Mutations in a minibinder against an Anaeromyxobacter DUF4265 protein

The target, a DUF4265 domain-containing protein from Anaeromyxobacter: MTVELEAAEGLVRVRVPLDRSPGEPGPAEDWIWAEPLGSGRFRVESCPFFAYGVSRDDVVSAAGAEGEESPRLEHVVEKGGHRTLRLALGPGAELGARPVQGLLERLLEVGCTHELLRPKIVAIDVPPEADLALVAELLQERAREGTLLWEWADPMPC

The starting binder: QGPVSRLEFLEFVTKILKAISDKQPYYIPSVPEGVDEDSLSPEERRRYRRRKQLHDIMSKINLVV

Predicted complex (target, then binder):
């Protein structure tokens, strides 16, 4: 392990408790990388894989919890204007396959970056200037072919 | 057809997560290629540099493990 030297790097990890209904599957929490802004506030710098309603560039409040190294997100203080979509690749699809690589390249061309949780999960950051409807249609084209499933994770900029 | 519901997505992702109970974090942020930083506005440059920084951190973590 490295010392992280995060203070010098300016990024810390923030844990995100997930508000799940009883019986709902999935992880109990997510995590994000964020820049400390002081006074318990952080700017989100990564695109979340499981959290809903949180996007890159949002400002969130988070507080330390006893016995934990990372603060826990309390709420979104200010929306940053980015939206978040997520996809999961179907059983026969792989990240290295041309249709999937072509999709990722197209997303970059229209202004989006993405986070990979290999081997099959992609979180897509849709910045304010990118056309959300266009991005959604790019995903839908692949979904119609059975290549992936996708969801609205945070479609509202504010 | 359209996007799936939250329940449908979480059910599918949960199966994926169970199949990859690997200790290695496979988180990889993308970084645009061929970027001329001098041509970016200050805010664009900040976002780009943060993206690069995060990519470098995660690449090193993935390499060590």

The site spans several target strands and their neighbouring loops. The binder's first helix lies across target Phe50, Ala88, Ile121 and Trp150, its short strand pairs with the target backbone from His114 to Arg118, and its second helix meets target Trp33 and the acidic Glu35, Glu45, Asp57 and Glu115. All structures and binding outcomes here are computed, and none comes from an assay. Each mutant is made from, and compared with, the best binder so far, called the incumbent.

The first mutant combines G2H and Q53W. Binder Gly2 grazes target Gln140 and Trp150, while Gln53 rests on target Glu9 and Leu11 and hydrogen-bonds to the Glu9 backbone. The pair is predicted to diminish binding. No reliable pose emerges, though the bulk of tryptophan may suit this polar contact poorly.

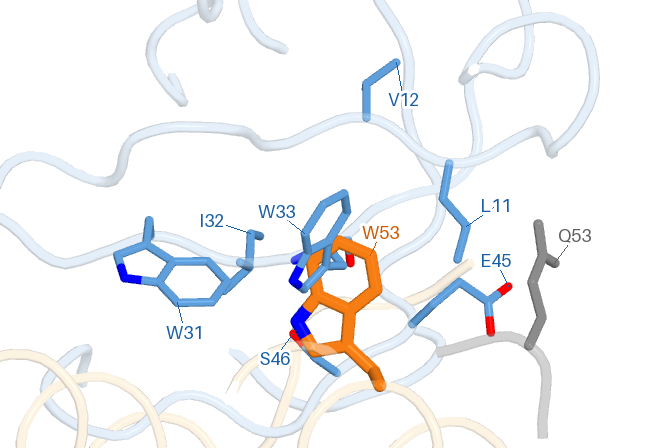
Q53W overlaid on the earlier design's pose near target Leu11, Trp33 and Glu45, with the old side chain gray, the new one orange and target residues blue. Throughout, dashed lines are the polar contacts of just the one model drawn; the text counts only contacts that most of the models share.

G2S changes the same glycine, alongside V64K at a binder valine with no lasting target contact. This mutant is less likely to bind, by the model, and its placement is uncertain. The slight original contacts offer no explanation, although glycine's backbone freedom could matter.

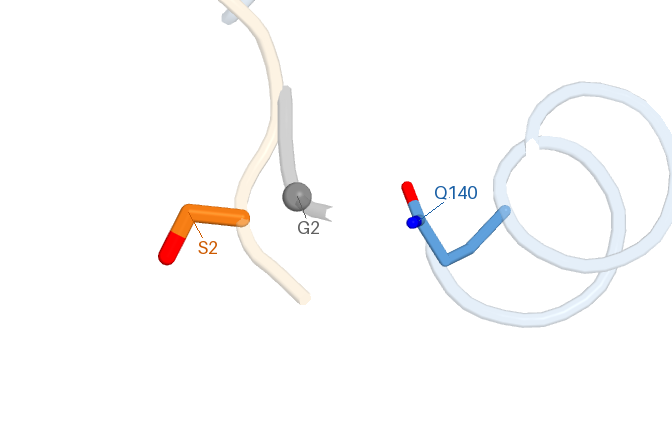
G2S beside target Gln140.

I16M alters a binder isoleucine lying against target Lys120 and Ile121, and Q53M again removes the amide at target Glu9. Affinity is expected to fall. The binder finds no dependable position; flexible methionines may fit less firmly, and cannot donate a side-chain hydrogen bond.

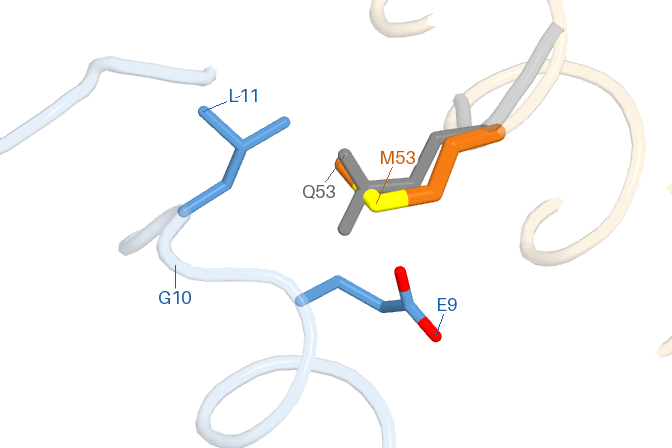
Q53M with target Glu9, Gly10 and Leu11.

S30N and Q53I come next. Binder Ser30 makes two kinds of hydrogen bond to the backbone of target His114, and Gln53 bonds to that of Glu9. Together the mutations are predicted to diminish binding. The pose is unresolved, but either could disturb a bond that depends on side-chain geometry.

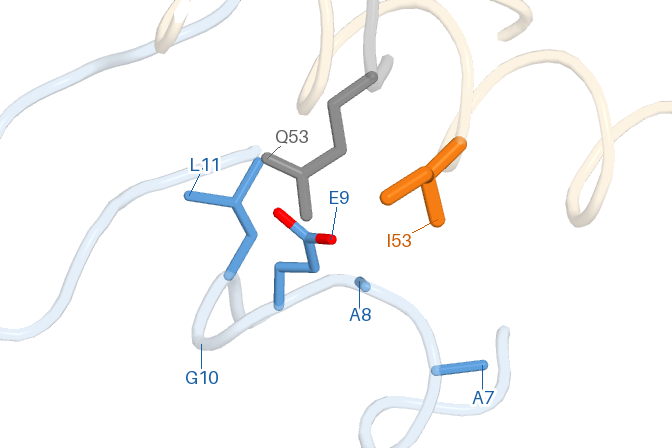
Q53I near target Ala8, Glu9 and Leu11.

R6E and F9M both fall in the first helix. Binder Arg6 forms a salt bridge with target Glu24 and bonds to the Asp19 backbone, while Phe9 covers target Arg86, Leu87, Ala88, Trp150 and Glu151. The mutant is expected to have reduced affinity. With no trustworthy pose, the plausible causes are an acid facing acids and the loss of a broad ring.

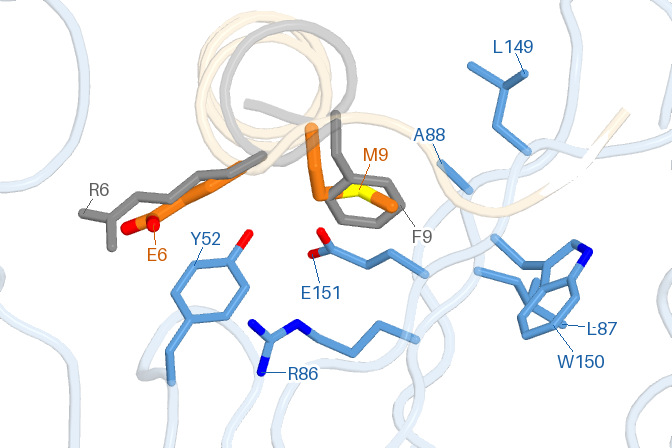
R6E and F9M with target Tyr52, Arg86, Ala88 and Trp150.

I16L reshapes the side chain on target Lys120 and Ile121. R51V removes a binder arginine that pairs with target Glu115 but also lies near the like charge of Arg56. By the model, binding becomes less likely. The complex is poorly defined, and losing the salt bridge may cost more than relieving the repulsion gains.

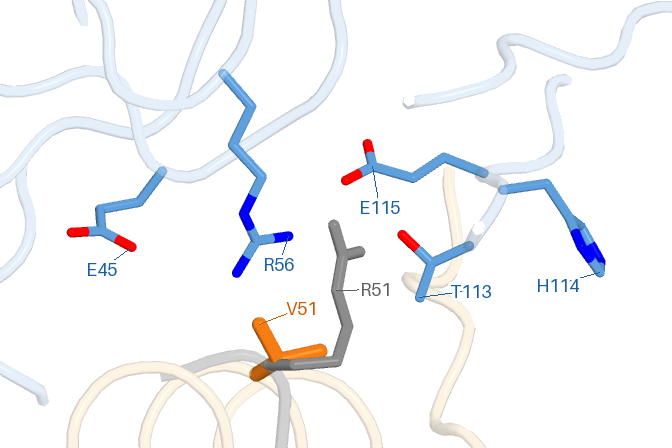
R51V among target Glu45, Arg56 and Glu115.

P25L and N62K replace two binder loop residues, neither in steady contact with the target. They are predicted to boost binding greatly, and the mutant becomes the incumbent. Leu25 now packs against target Leu117, Lys62 makes no stable contact, and binder Arg47 gains salt bridges to target Glu45 and Asp57. A new hydrophobic contact beside the paired strand is an attractive explanation, but the two mutations are not tested apart.

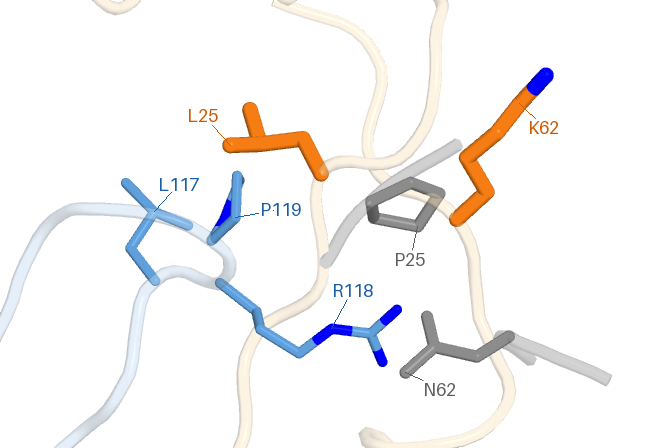
P25L and N62K with target Leu117, Arg118 and Pro119, the old binder overlaid on the new pose.

F9H puts a smaller, polar ring at the patch around target Ala88 and Trp150, and R47K replaces the binder arginine bridging target Glu45 and Asp57. A large drop in affinity is expected. No convincing pose remains. Histidine may cover the patch poorly, and lysine keeps the charge but offers fewer hydrogen-bonding directions.

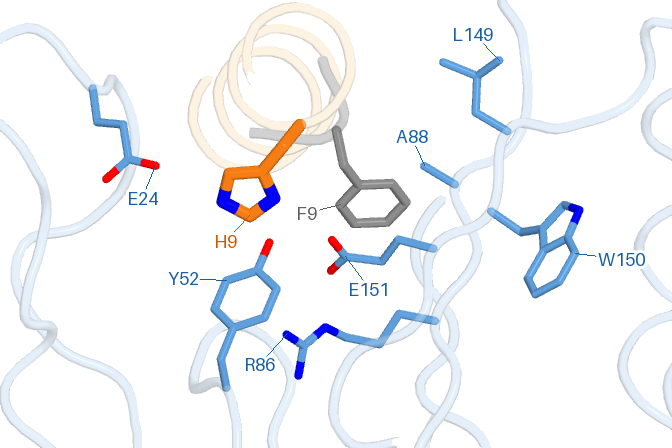
F9H overlaid on the earlier design's pose, near target Arg86, Ala88 and Trp150.

P3S changes a binder proline resting on target Trp150 and Trp152, while Q53R replaces the glutamine now against target Ala8 and Glu9. This mutant is less likely to bind, by the model. Ser3 retains both contacts and hydrogen-bonds to Trp152, and Arg53 pairs with target Glu4. However, the bond to the Glu9 backbone disappears, as does binder Arg51's bond to the target His114 backbone, and these losses may outweigh the gains.

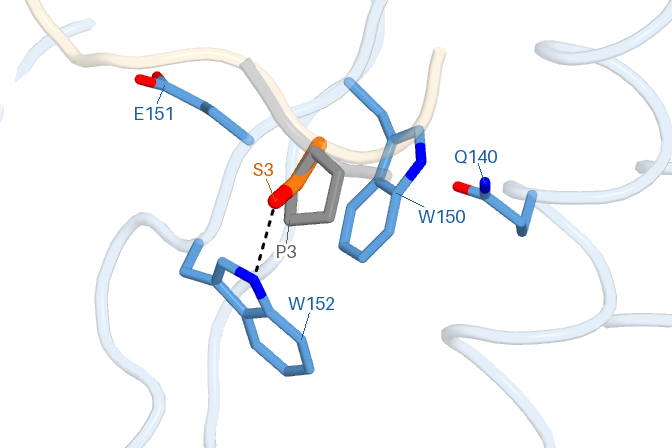
P3S with target Gln140, Trp150 and Trp152.

R6F removes the charge that engages target Glu24, and M58F enlarges a binder side chain on target Trp33. Predicted binding is sharply diminished. The binder cannot be placed with confidence; phenylalanine would supply none of Arg6's polar bonds and might crowd Trp33 at position 58.

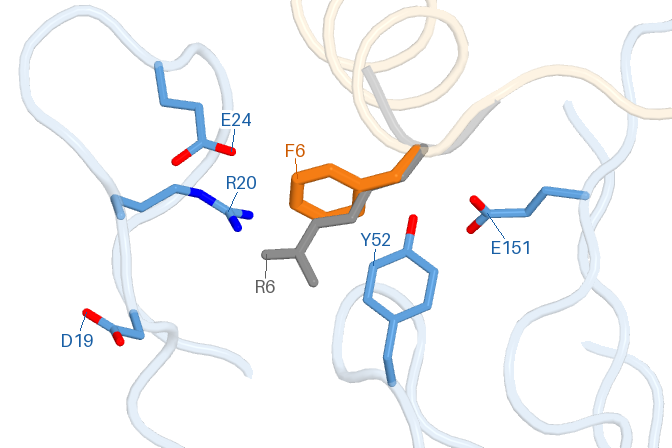
R6F near target Asp19, Glu24 and Tyr52.

L63A shortens a binder leucine lying on target Trp31, and V64K returns at the valine that lacks a steady partner. The combination is expected to enhance affinity, and is carried forward in the new incumbent. Ala63 and Lys64 only brush target Val3 and Arg13, respectively, but binder Val65 takes over the contact with Trp31 and Tyr26 gains a hydrogen bond to target Arg118. The tail may simply settle better. Since V64K also appeared in an unfavorable pair, its own contribution is unclear.

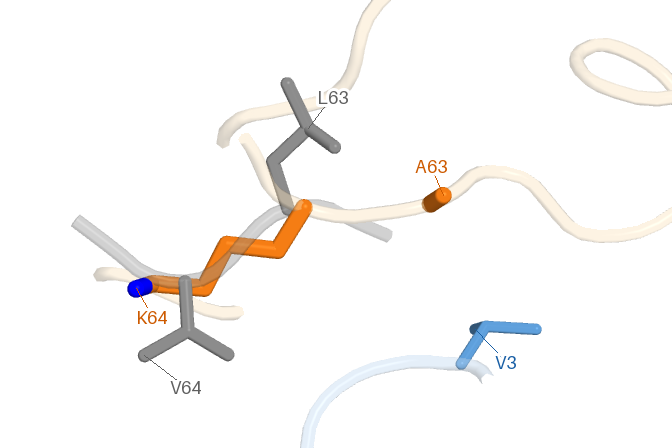
L63A and V64K with target Val3, the old binder overlaid on the new pose.

L10Q acts where binder Leu10 meets target Glu24 and Pro25, and I57F where Ile57 meets target Ala8. Predicted affinity is about the same, so the incumbent stays. Gln10 hydrogen-bonds to target Arg20 and Tyr52, and Phe57 reaches target Trp33, while binder Tyr26 loses its added bond to target Arg118. Gains and losses may cancel.

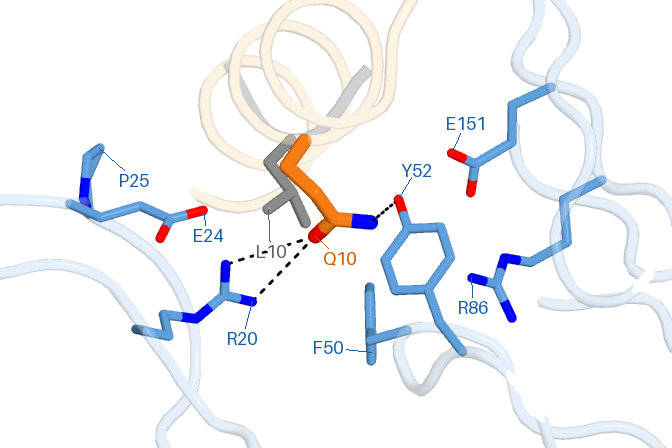
L10Q among target Arg20, Glu24, Pro25 and Tyr52.

Q1S changes the binder residue whose backbone bonds to target Gln140, and F12M replaces a ring on target Ala88, Leu89 and Leu149. The model finds the mutant about as likely to bind, and it is not adopted. Ser1 loses its contact and Met12 keeps only Leu149, suggesting that the missing interactions are dispensable or offset by nearby packing.

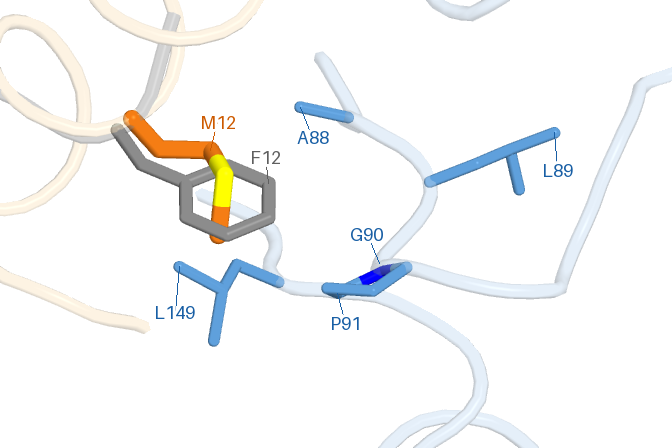
F12M with target Ala88, Leu89 and Leu149.

V13Y and R51Y introduce two tyrosines. Binder Val13 sits on target Phe50 and Ile121; Arg51 pairs with target Glu115 and bonds to the backbones of Glu45 and His114. The mutations are predicted to diminish binding severely. Tyr13 additionally reaches target Phe49 and Leu117, but Tyr51 merely packs against target Arg56, Thr113 and Glu115. The extra surface apparently cannot replace arginine's polar network, or else strains the fit.

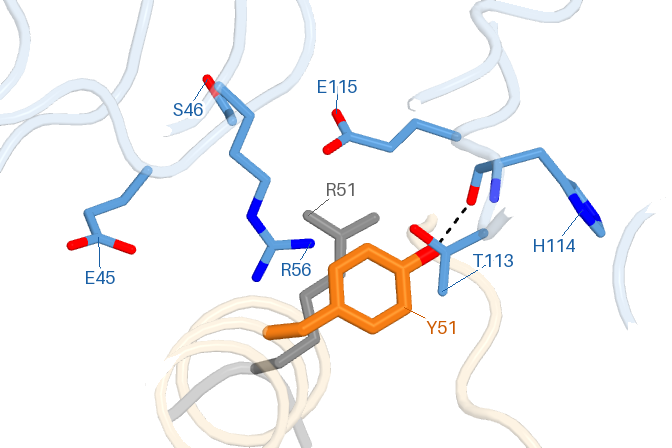
R51Y among target Glu45, Arg56, His114 and Glu115.

L25I alters the binder leucine on target Leu117, and R50I replaces an arginine that lies on target Leu11 and pairs with Glu35. This mutant is much less likely to bind, by the model. Ile25 still touches Leu117, whereas Ile50 packs on target Leu11 and Glu45 without a salt bridge. The lost charge is the likelier cause, though binder Met58 also leaves target Trp33.

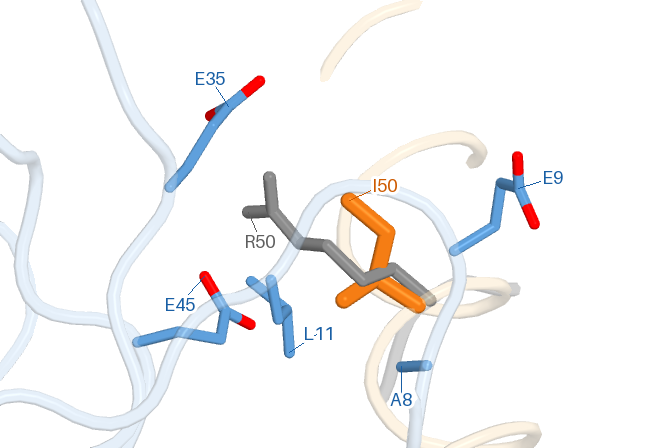
R50I with target Leu11, Glu35 and Glu45.

Y27K and L54P change two well-connected residues. Binder Tyr27 contacts target Trp31, Trp33 and Phe49 and hydrogen-bonds to Glu115; Leu54 packs on target Ala8, Leu11 and Trp33. Affinity is expected to be greatly reduced. The pose shifts, Lys27 has no steady partner, Pro54 moves to target Phe49, and the backbone pairing of binder Tyr26 with target Arg118 is lost. Removing the ring and putting proline in a helix could each undermine the interface.

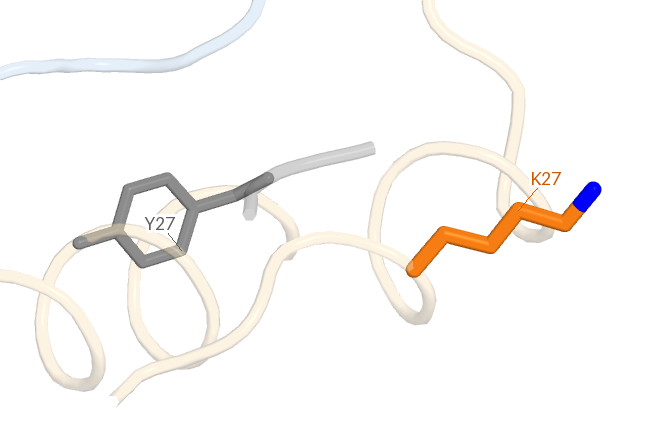
Y27K with the old binder overlaid on the new pose, and no target residue near enough to draw.

L17V shortens a binder leucine on target Pro27 and Phe50, while R51Q neutralizes the partner of target Glu115. A steep loss of binding is predicted. Val17 only skims target Ile121, and Gln51 bonds to target Arg56 and the His114 backbone but forms no salt bridge. Reduced hydrophobic reach and lost charge probably contribute, in unknown shares.

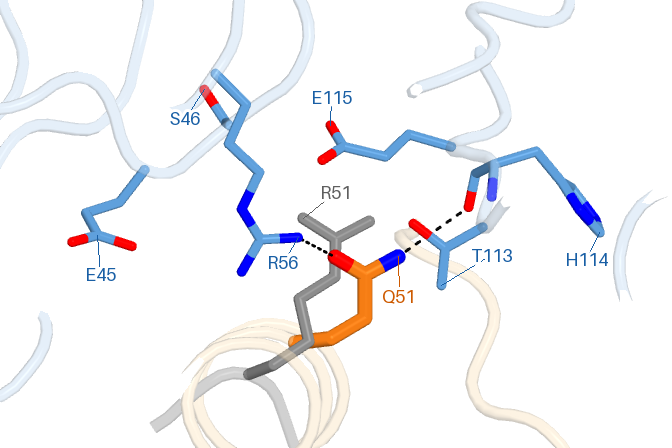
R51Q with target Arg56, His114 and Glu115.

The best design carries P25L, N62K, L63A and V64K. It has a confidently modelled interface and is predicted to bind far better than the starting binder.

Its sequence: QGPVSRLEFLEFVTKILKAISDKQLYYIPSVPEGVDEDSLSPEERRRYRRRKQLHDIMSKIKAKV

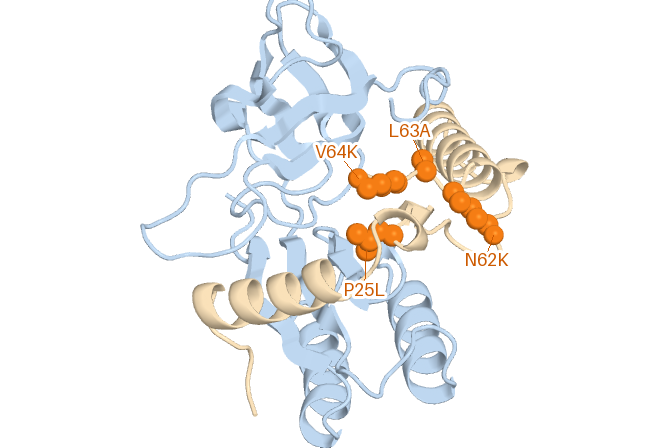
The final complex, with the target pale blue, the binder pale orange and side chains that differ from the start as orange spheres.

The predictions favor a binder that pairs its strand with target His114 to Arg118, flanked by hydrophobic and charged contacts. Because every mutant carries two mutations, preferences at single positions remain inferences. In the binder, they point to leucine at 25 against target Leu117, tyrosine at 27 among the target's aromatic rings, and phenylalanine at 9 over target Ala88 and Trp150. Compact Val13 and longer Leu17 suit target Phe50, Ile16 suits Lys120, and Leu54 and Met58 suit Trp33. The target's acids favor binder arginines: position 6 for Glu24, 47 for Asp57, 50 for Glu35 and 51 for Glu115. Binder Ser30 and Gln53 appear worth keeping for their bonds to the target backbone, whereas positions 1, 10, 12 and 57 seem more tolerant and the tail may benefit from change. The predictions argue against removing those arginines, putting proline in the second helix, or trading established polar bonds for extra packing.